Side-chain replacements in an antibody Fv directed at a NifU domain protein

A helical tyrosine, flanked by hydrophobic residues and a pair of glutamates, marks the binding site on the target, the NIF system FeS cluster assembly NifU C-terminal domain-containing protein from Silvanigrellales.

Target sequence: MQNLEQYNAIKGFIDEKISPGVMAHGGEVNVISLENNILTLELSGSCGSCSIQAYTSESISNYILEEFPELDDVIVTDQ

Starting Fv: VH: QVQLVQSGAEVKKPGASVKVSCKASGYTFTGFDINWMRQAPGQGLEWMGWIDDDNGETTYADKFQGRVTFTLDTSISTAYMELSRLRSDDTAVYYCARPDPPLFIRASVYWGQGTLVTVSS VL: DVVMTQSPLSLPVTLGQPASISCRSSQSPVSKRRKINLHWYLQKPGQSPQLLIYLASNRASGVPDRFSGSGSGTDFTLKISRVEAEDVGVYYCMQLLRGLYTFGQGTKLEIK

Predicted starting complex, target first:
């Protein structure tokens, strides 16, 4: 399936390029969903300062959109 | 502390090749791009391309396509830039640089000290 | 083919006075949902470039708060509220678009 192949590519990129930086902040990143070309991620763990999180969320979103231009948006949540 | 240490200055004749090394320390050599830039005397910065330090994928700026090759030796945390068929206008300081993972941007943060390559007859 | 145009190219400034450098990109932003990958570097005399501002407005670690960046679309500005002697050097804007770095020509800031 094209969706599964796309999901695996995005997950691979996140594991390789995003997770190490998030772990350096003391956090964890998880893929919540990929629906209608919108990727939803959860940023969790002990890195959860609001000021750091907002800044980091914007950078992560932008980084993923650069790698996967077919996506319409990347949403980062803090559940 | 992240450091990029480059090989020493080189003097070459037109038509030769040069290979500049960039040794990384203070991090695992995986998952981030190594960018190469150059700066001719009295001139601005010019991007030459990048190599993915994990999978070795390369992108070369159009100007250098066909003359430049980026390679990695991950066993010694070292990236290489080789520029062939040198001309006098290739005289420049050559820089390697890389992003800082916690910033989540591709813009380079850590820069090598630069390597002067002089091409003269 | 992105072209980054800086103005001015030479900027003599009196110590303690403000300075402003502009940068214009030849290409429009990808979309309003994405930050423009526009960054500012300072190259002090005899040194490698250092990142000063990233994503148009964010100061890099250790950069004094007298430096600020702003802008949107194709027009961006770096401001120094009070120039100090250590601010001398060449300032470059750089846009990362579709994986390619494009530097401006540089602005040489000097104390007059």
């Amino acid at each position: 399936m094209q969706n599964l192949e796309q999901y695996n590519a995005i997950k691979g990129f996140i594991d390789e390029k995003i997770s190490p930086g998030v772990m350096a902040h003391g956090g964890e990143v998880n893929v919540i969903s990929l629906e209608n070309n919108i990727l939803t991620l959860e940023l969790s763990g002990s890195c959860g300062s609001c000021s750091i999180q907002a800044y980091t969320s914007e950078s992560i979103s932008n980084y993923i959109l650069e790698e996967f231009p077919e996506l319409d948006d990347v949403i980062v949540t803090d559940q | 502390q992240v450091q990029l240490v480059q090989s020493g200055a080189e003097v070459k004749k037109p038509g030769a090749s040069v290979k500049v090394s960039c040794k990384a320390s203070g991090y695992t050599f995986t998952g981030f791009d190594i960018n190469w830039m150059r700066q001719a005397p009295g001139q601005g910065l010019e991007w030459m391309g990048w190599i993915d330090d994990d999978n070795g994928e390369t992108t070369y700026a159009d100007k250098f396509q066909g003359r430049v090759t980026f390679t990695l030796d991950t066993s010694i945390s070292t990236a290489y830039m080789e520029l062939s068929r040198l001309r006098s206008d290739d005289t420049a300081v050559y820089y390697c640089a890389r992003p800082d993972p916690p910033l989540f941007i591709r813009a380079s943060v850590y820069w090598g000290q630069g390597t002067l390559v002089t091409v003269s007859s | 083919d992105v072209v980054m145009t800086q103005s001015p190219l030479s900027l003599p400034v009196t110590l303690g006075q403000p300075a402003s450098i502009s940068c214009r990109s030849s290409q429009s932003p990808v979309s309003k949902r994405r930050k423009i990958n526009l960054h500012w570097y300072l190259q002090k005399p005899g040194q490698s470039p250092q990142l000063l501002i990233y994503l148009a407005s964010n100061r890099a670690s250790g950069v004094p708060d007298r430096f600020s960046g702003s802008g949107s679309g194709t027009d961006f500005t770096l401001k120094i509220s009070r120039v100090e002697a250590e601010d001398v050097g060449v300032y470059y804007c750089m846009q990362l678009l579709r994986g390619l770095y494009t530097f401006g020509q540089g602005t040489k800031l000097e104390i007059k």

All structures and effects come from computation, not experiment. Numbering is sequential along each chain. Binder residues are labelled heavy or light, and unlabelled residues belong to the target. Each candidate is made from, and compared with, the incumbent, the best design so far.

(1) With light lysine 35 to serine, the binder is expected to bind about as tightly. This CDR-L1 residue trades a salt bridge with Glu58 for packing and a hydrogen bond with Asn62, plausibly an even exchange. The lysine stays.

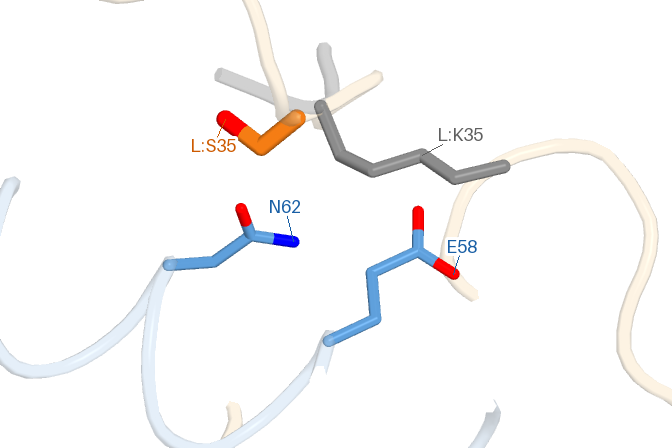
Light lysine 35 (gray) to serine (orange), with target Glu58 and Asn62 (blue). Here and below, any dashes link polar atoms that lie close in one sampled model; a bond that most other predictions lack is treated as absent in the text.

(2) In CDR-H3, heavy proline 102 to arginine strengthens predicted binding and is carried forward. Arginine keeps the packing and backbone hydrogen bond with His25 and also reaches Ala24. That added surface, with a new salt bridge from heavy Asp33 to Lys17, may outweigh contacts lost at Ser59 and Pro69.

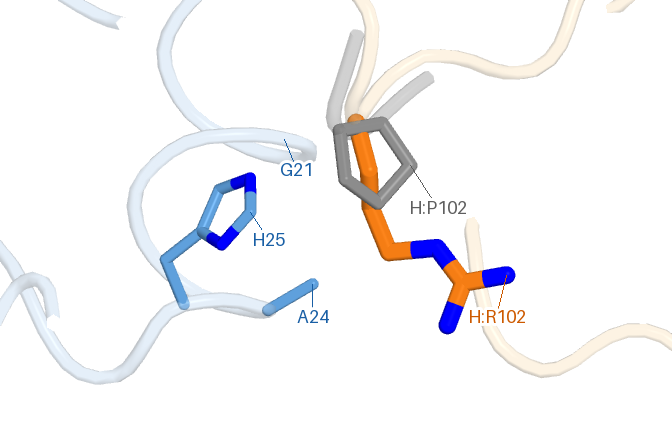
Heavy proline 102 to arginine, with Gly21, Ala24 and His25.

(3) Heavy isoleucine 105 to threonine, versus the incumbent: the candidate is predicted to bind tighter and takes its place. Both residues only graze Tyr63, so the contacts do not explain the gain.

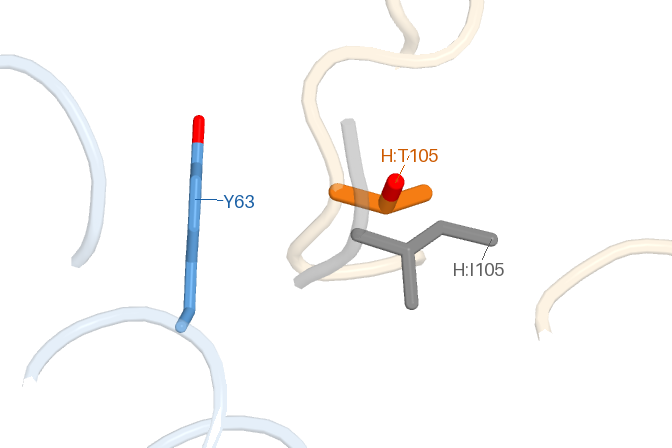
Heavy isoleucine 105 to threonine, beside Tyr63.

(4) With heavy glycine 31 to leucine, heavy aspartate 52 to threonine, heavy phenylalanine 104 to threonine and light tyrosine 54 to leucine, the binder is expected to bind far less tightly. No reliable complex emerges. In the incumbent, heavy Phe104 nestles among Ile18, Gly21, Val22, His25, Thr56, Ser59, Ile60 and Tyr63, a largely hydrophobic pocket that threonine probably cannot fill. The salt bridge from heavy Asp52 to Lys17 is also forfeited, so no single replacement can be blamed.

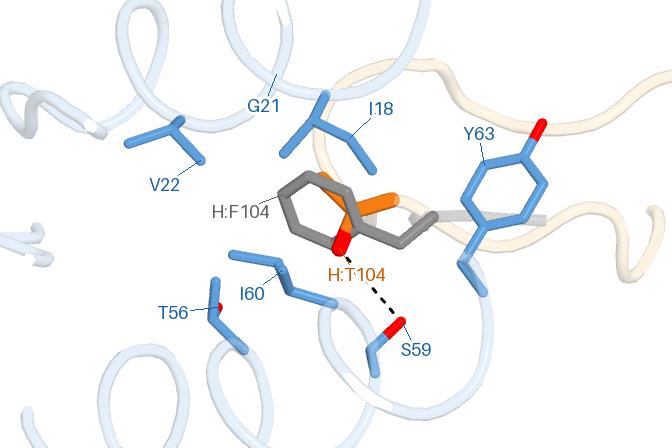
Heavy phenylalanine 104 to threonine, with Ile18, Val22, Ile60 and Tyr63.

(5) Together, heavy aspartate 54 to serine, heavy arginine 102 to leucine, heavy arginine 106 to lysine and light leucine 96 to isoleucine greatly weaken predicted binding. The contacts offer little reason. Heavy Ser54 hydrogen-bonds to Glu16, heavy Leu102 still holds Ala24 and His25, heavy Lys106 still engages Tyr63 and Glu67, and light Ile96 remains peripheral.

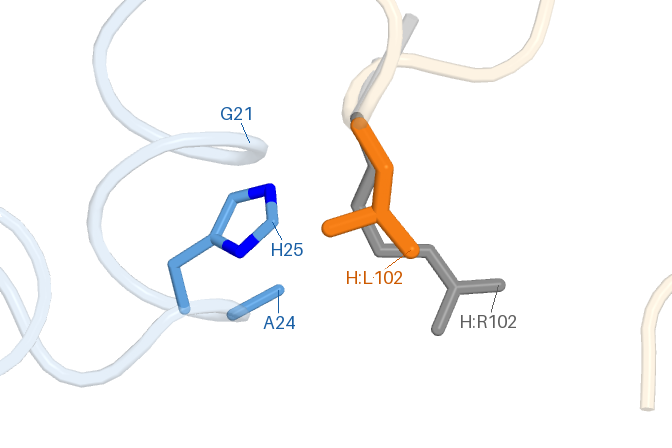
Heavy arginine 102 to leucine, with Gly21, Ala24 and His25.

(6) Heavy proline 101 to alanine, versus the incumbent: the two are predicted to bind about equally. Either residue rests against Pro20, suggesting that a small nonpolar side chain suffices here. The proline is retained.

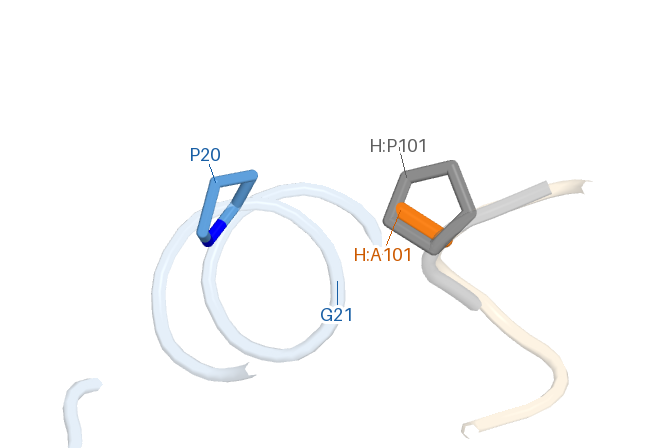
Heavy proline 101 to alanine, with Pro20 and Gly21.

(7) With heavy threonine 105 to valine, the binder is expected to bind less tightly. Contact with Tyr63 stays marginal and gives no explanation. Valine resembles threonine in shape but, like isoleucine, lacks its hydroxyl, so polarity may suit this loop position.

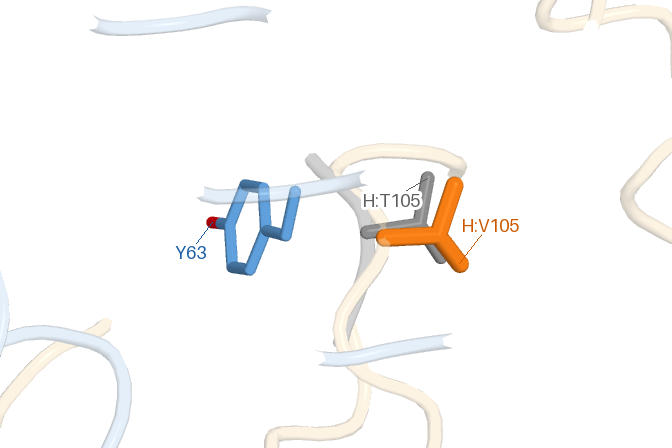
Heavy threonine 105 to valine, beside Tyr63.

(8) An aromatic replacement, heavy arginine 102 to phenylalanine, weakens predicted binding. The ring covers Gly21, Ala24 and His25, but His25 loses both the backbone hydrogen bond from this position and its contact with heavy Phe104. Those interactions may matter more than extra nonpolar surface.

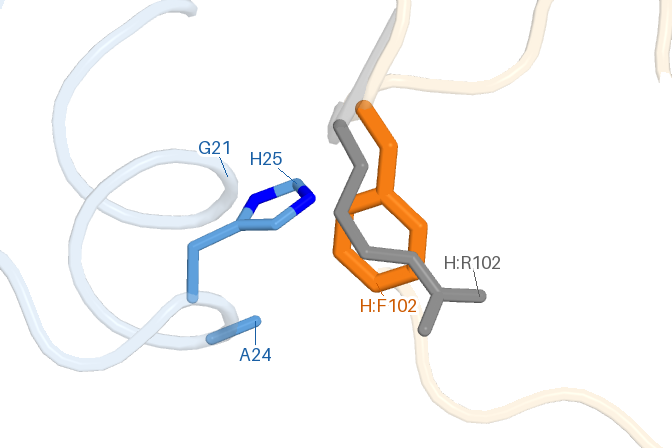
Heavy arginine 102 to phenylalanine, with Gly21, Ala24 and His25.

(9) Heavy aspartate 54 to serine, versus the incumbent: predicted binding is about the same, and the aspartate stays. Serine removes a CDR-H2 negative charge near Glu16 but also gives up packing against it, and the effects may cancel.

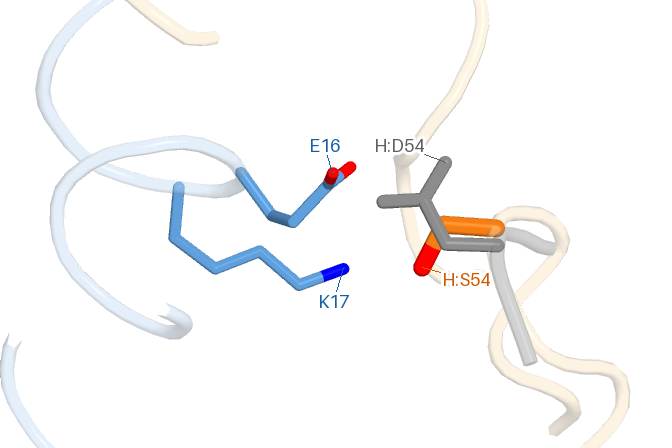
Heavy aspartate 54 to serine, with Glu16 and Lys17.

(10) With heavy phenylalanine 32 to aspartate, heavy arginine 102 to glycine, heavy leucine 103 to glutamine and heavy threonine 105 to isoleucine, the binder is expected to bind far less tightly. Heavy Gly102 all but releases His25, heavy Gln103 makes only glancing contacts, and heavy Ile105 undoes an earlier gain. Heavy Asp32 hydrogen-bonds to Tyr63, but neighbouring heavy Asp33 loses Lys17. Several losses probably add up.

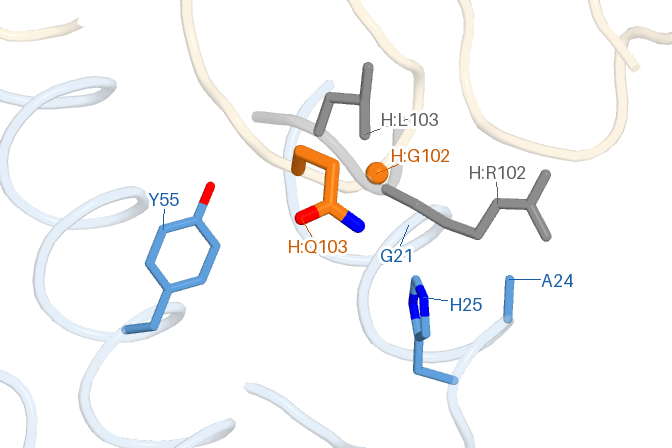
Heavy arginine 102 to glycine and heavy leucine 103 to glutamine, with Ala24, His25 and Tyr55.

(11) In combination, heavy phenylalanine 104 to threonine, light serine 31 to lysine, light arginine 34 to tyrosine and light tyrosine 54 to methionine greatly weaken predicted binding. The Fv cannot be placed with confidence. The light positions contribute little contact in the incumbent, making loss of the pocket-filling ring the likeliest cause, though it is not isolated.

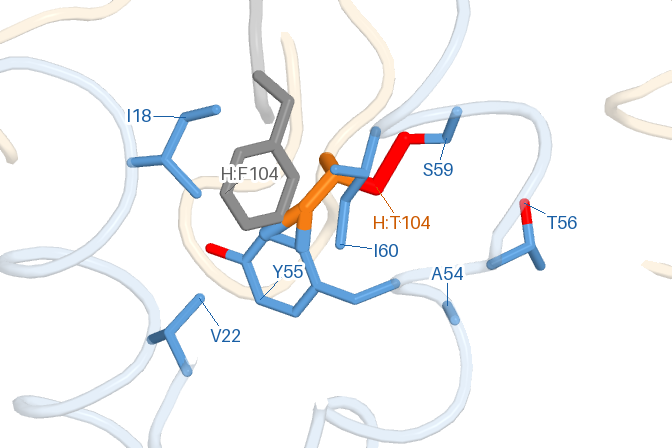
Heavy phenylalanine 104 to threonine, with Ile18, Val22, Thr56 and Ile60.

(12) Heavy aspartate 52 to leucine, heavy proline 101 to serine, heavy phenylalanine 104 to asparagine and heavy threonine 105 to asparagine, versus the incumbent: the candidate is predicted to bind far more weakly. Its orientation on the target is uncertain. Leucine cannot pair with Lys17, and a small amide seems a poor substitute for the pocket's phenylalanine, but the individual effects cannot be separated.

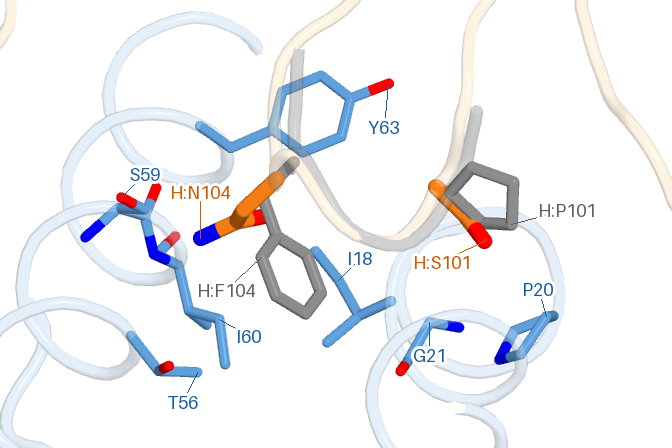
Heavy phenylalanine 104 to asparagine and heavy proline 101 to serine, overlaid on the incumbent's pose, with Ile18, Pro20 and Ile60.

(13) With heavy glycine 31 to leucine, heavy aspartate 54 to serine, light arginine 33 to tyrosine and light tyrosine 101 to glutamine, the binder is expected to bind more tightly. All four are carried forward. Light Tyr33 lies against Leu65 and Glu66, while light Arg34 takes over the Asp73 salt bridge from light Arg33. Heavy Leu31 loses a backbone hydrogen bond to Lys17, which gains a salt bridge with heavy Asp53. Heavy Ser54 meets Glu16 without charge repulsion, and light Gln101 makes no lasting contact. The rearranged charge pairs may help, but no replacement earns the credit alone.

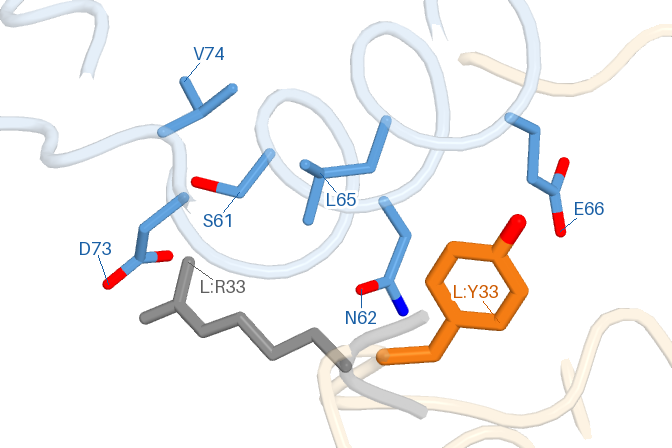
Light arginine 33 to tyrosine, with Ser61, Leu65, Glu66 and Asp73.

(14) In CDR-H3, heavy arginine 106 to glycine greatly weakens predicted binding. Arginine lies along Tyr63 and forms a salt bridge with Glu67. Glycine can do neither and may also loosen the loop, and no dependable binding mode remains.

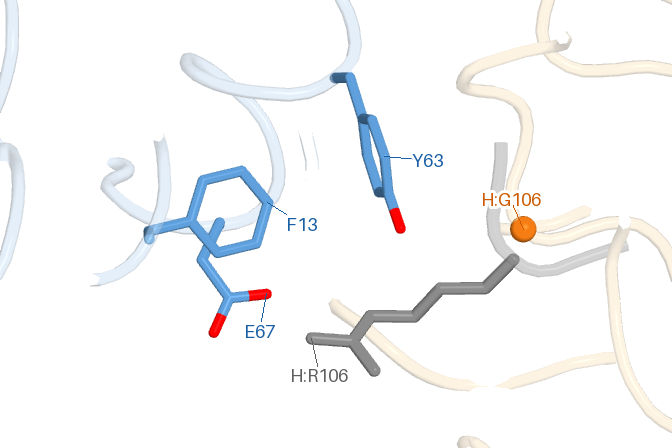
Heavy arginine 106 to glycine, overlaid on the incumbent's pose, with Phe13, Tyr63 and Glu67.

(15) Heavy leucine 31 to isoleucine, heavy aspartate 33 to asparagine, heavy arginine 106 to tyrosine and light asparagine 37 to aspartate, versus the incumbent: the candidate is predicted to bind far more weakly. The modelled complex is unreliable. Judging from the incumbent, salt bridges to Lys17 and Glu67 disappear, and a negative charge replaces the amide bonded to Glu66, any of which could contribute.

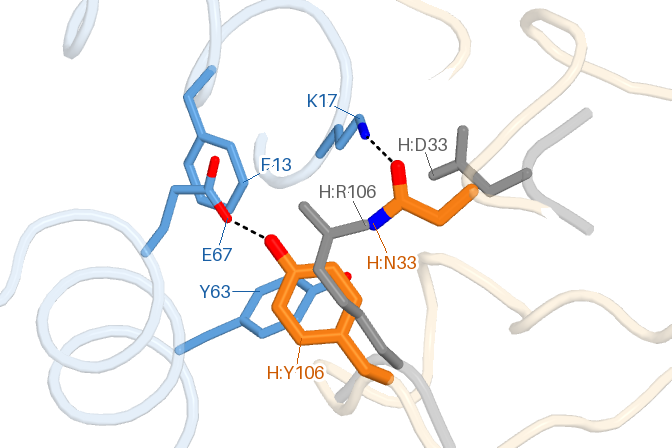
Heavy arginine 106 to tyrosine and heavy aspartate 33 to asparagine, with Lys17, Tyr63 and Glu67.

(16) With heavy arginine 106 to tyrosine, light tyrosine 33 to asparagine, light arginine 34 to tyrosine and light leucine 55 to histidine, the binder is expected to bind far less tightly. Heavy Tyr106 still meets Tyr63 but offers Glu67 only a hydrogen bond. Light Tyr34 abandons the arginine's network with Glu58, Ser61, Asn62, Asp73 and Val74. New hydrogen bonds, from light Asn33 to Asp73 and light His55 to Asn62, apparently do not compensate.

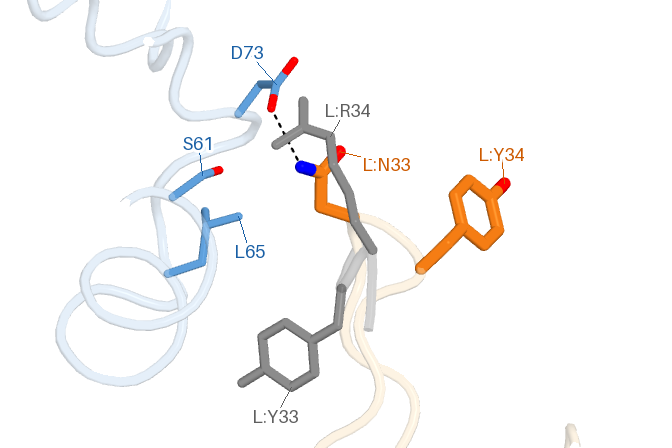
Light arginine 34 to tyrosine and light tyrosine 33 to asparagine, with Ser61, Leu65 and Asp73 and the incumbent overlaid on the candidate's pose.

(17) A charge reversal, heavy arginine 106 to glutamate, greatly weakens predicted binding. No convincing complex is obtained. Glutamate cannot keep the salt bridge with Glu67 and probably repels it.

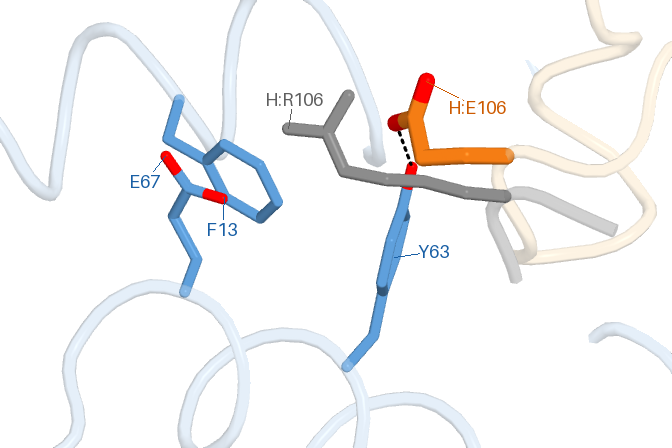
Heavy arginine 106 to glutamate, with Phe13, Tyr63 and Glu67.

Candidate 13 is the best overall, with a confidently modelled interface and far stronger predicted binding than the start. It carries heavy Leu31, Ser54, Arg102 and Thr105, and light Tyr33 and Gln101.

Final Fv: VH: QVQLVQSGAEVKKPGASVKVSCKASGYTFTLFDINWMRQAPGQGLEWMGWIDDSNGETTYADKFQGRVTFTLDTSISTAYMELSRLRSDDTAVYYCARPDPRLFTRASVYWGQGTLVTVSS VL: DVVMTQSPLSLPVTLGQPASISCRSSQSPVSKYRKINLHWYLQKPGQSPQLLIYLASNRASGVPDRFSGSGSGTDFTLKISRVEAEDVGVYYCMQLLRGLQTFGQGTKLEIK

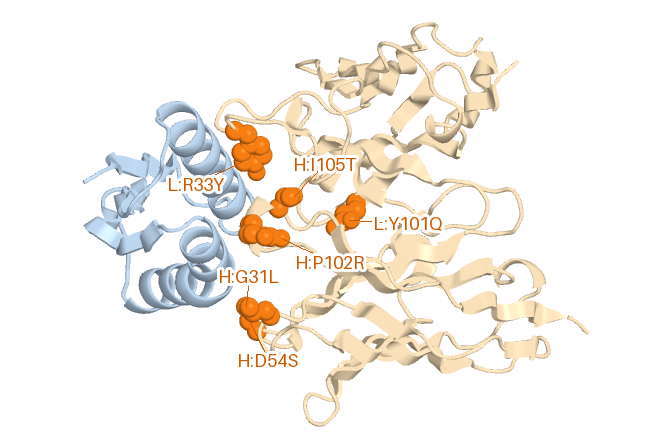
The final complex, with the target pale blue, the binder pale orange and side chains differing from the start as orange spheres.

The predictions favor an interface built around CDR-H3. Heavy position 104 suits a large aromatic side chain among Ile18, Val22 and Ile60, although it is only ever replaced in combinations. Heavy 106 favors arginine, spanning Tyr63 and Glu67. Heavy 102 does better with arginine than proline or phenylalanine, and heavy 105 with threonine than isoleucine or valine.

Around this core, the favored model surrounds Lys17 with heavy aspartates 33, 52 and 53, and meets the acidic Glu58, Glu66 and Asp73 with light Arg34, Lys35 and Asn37. Heavy 54 and light 35 tolerate serine, and heavy 101 tolerates alanine. The predictions argue against removing or reversing the charge at heavy 106 and, less directly, against small polar residues at heavy 104 or losing the hydrogen bond to His25.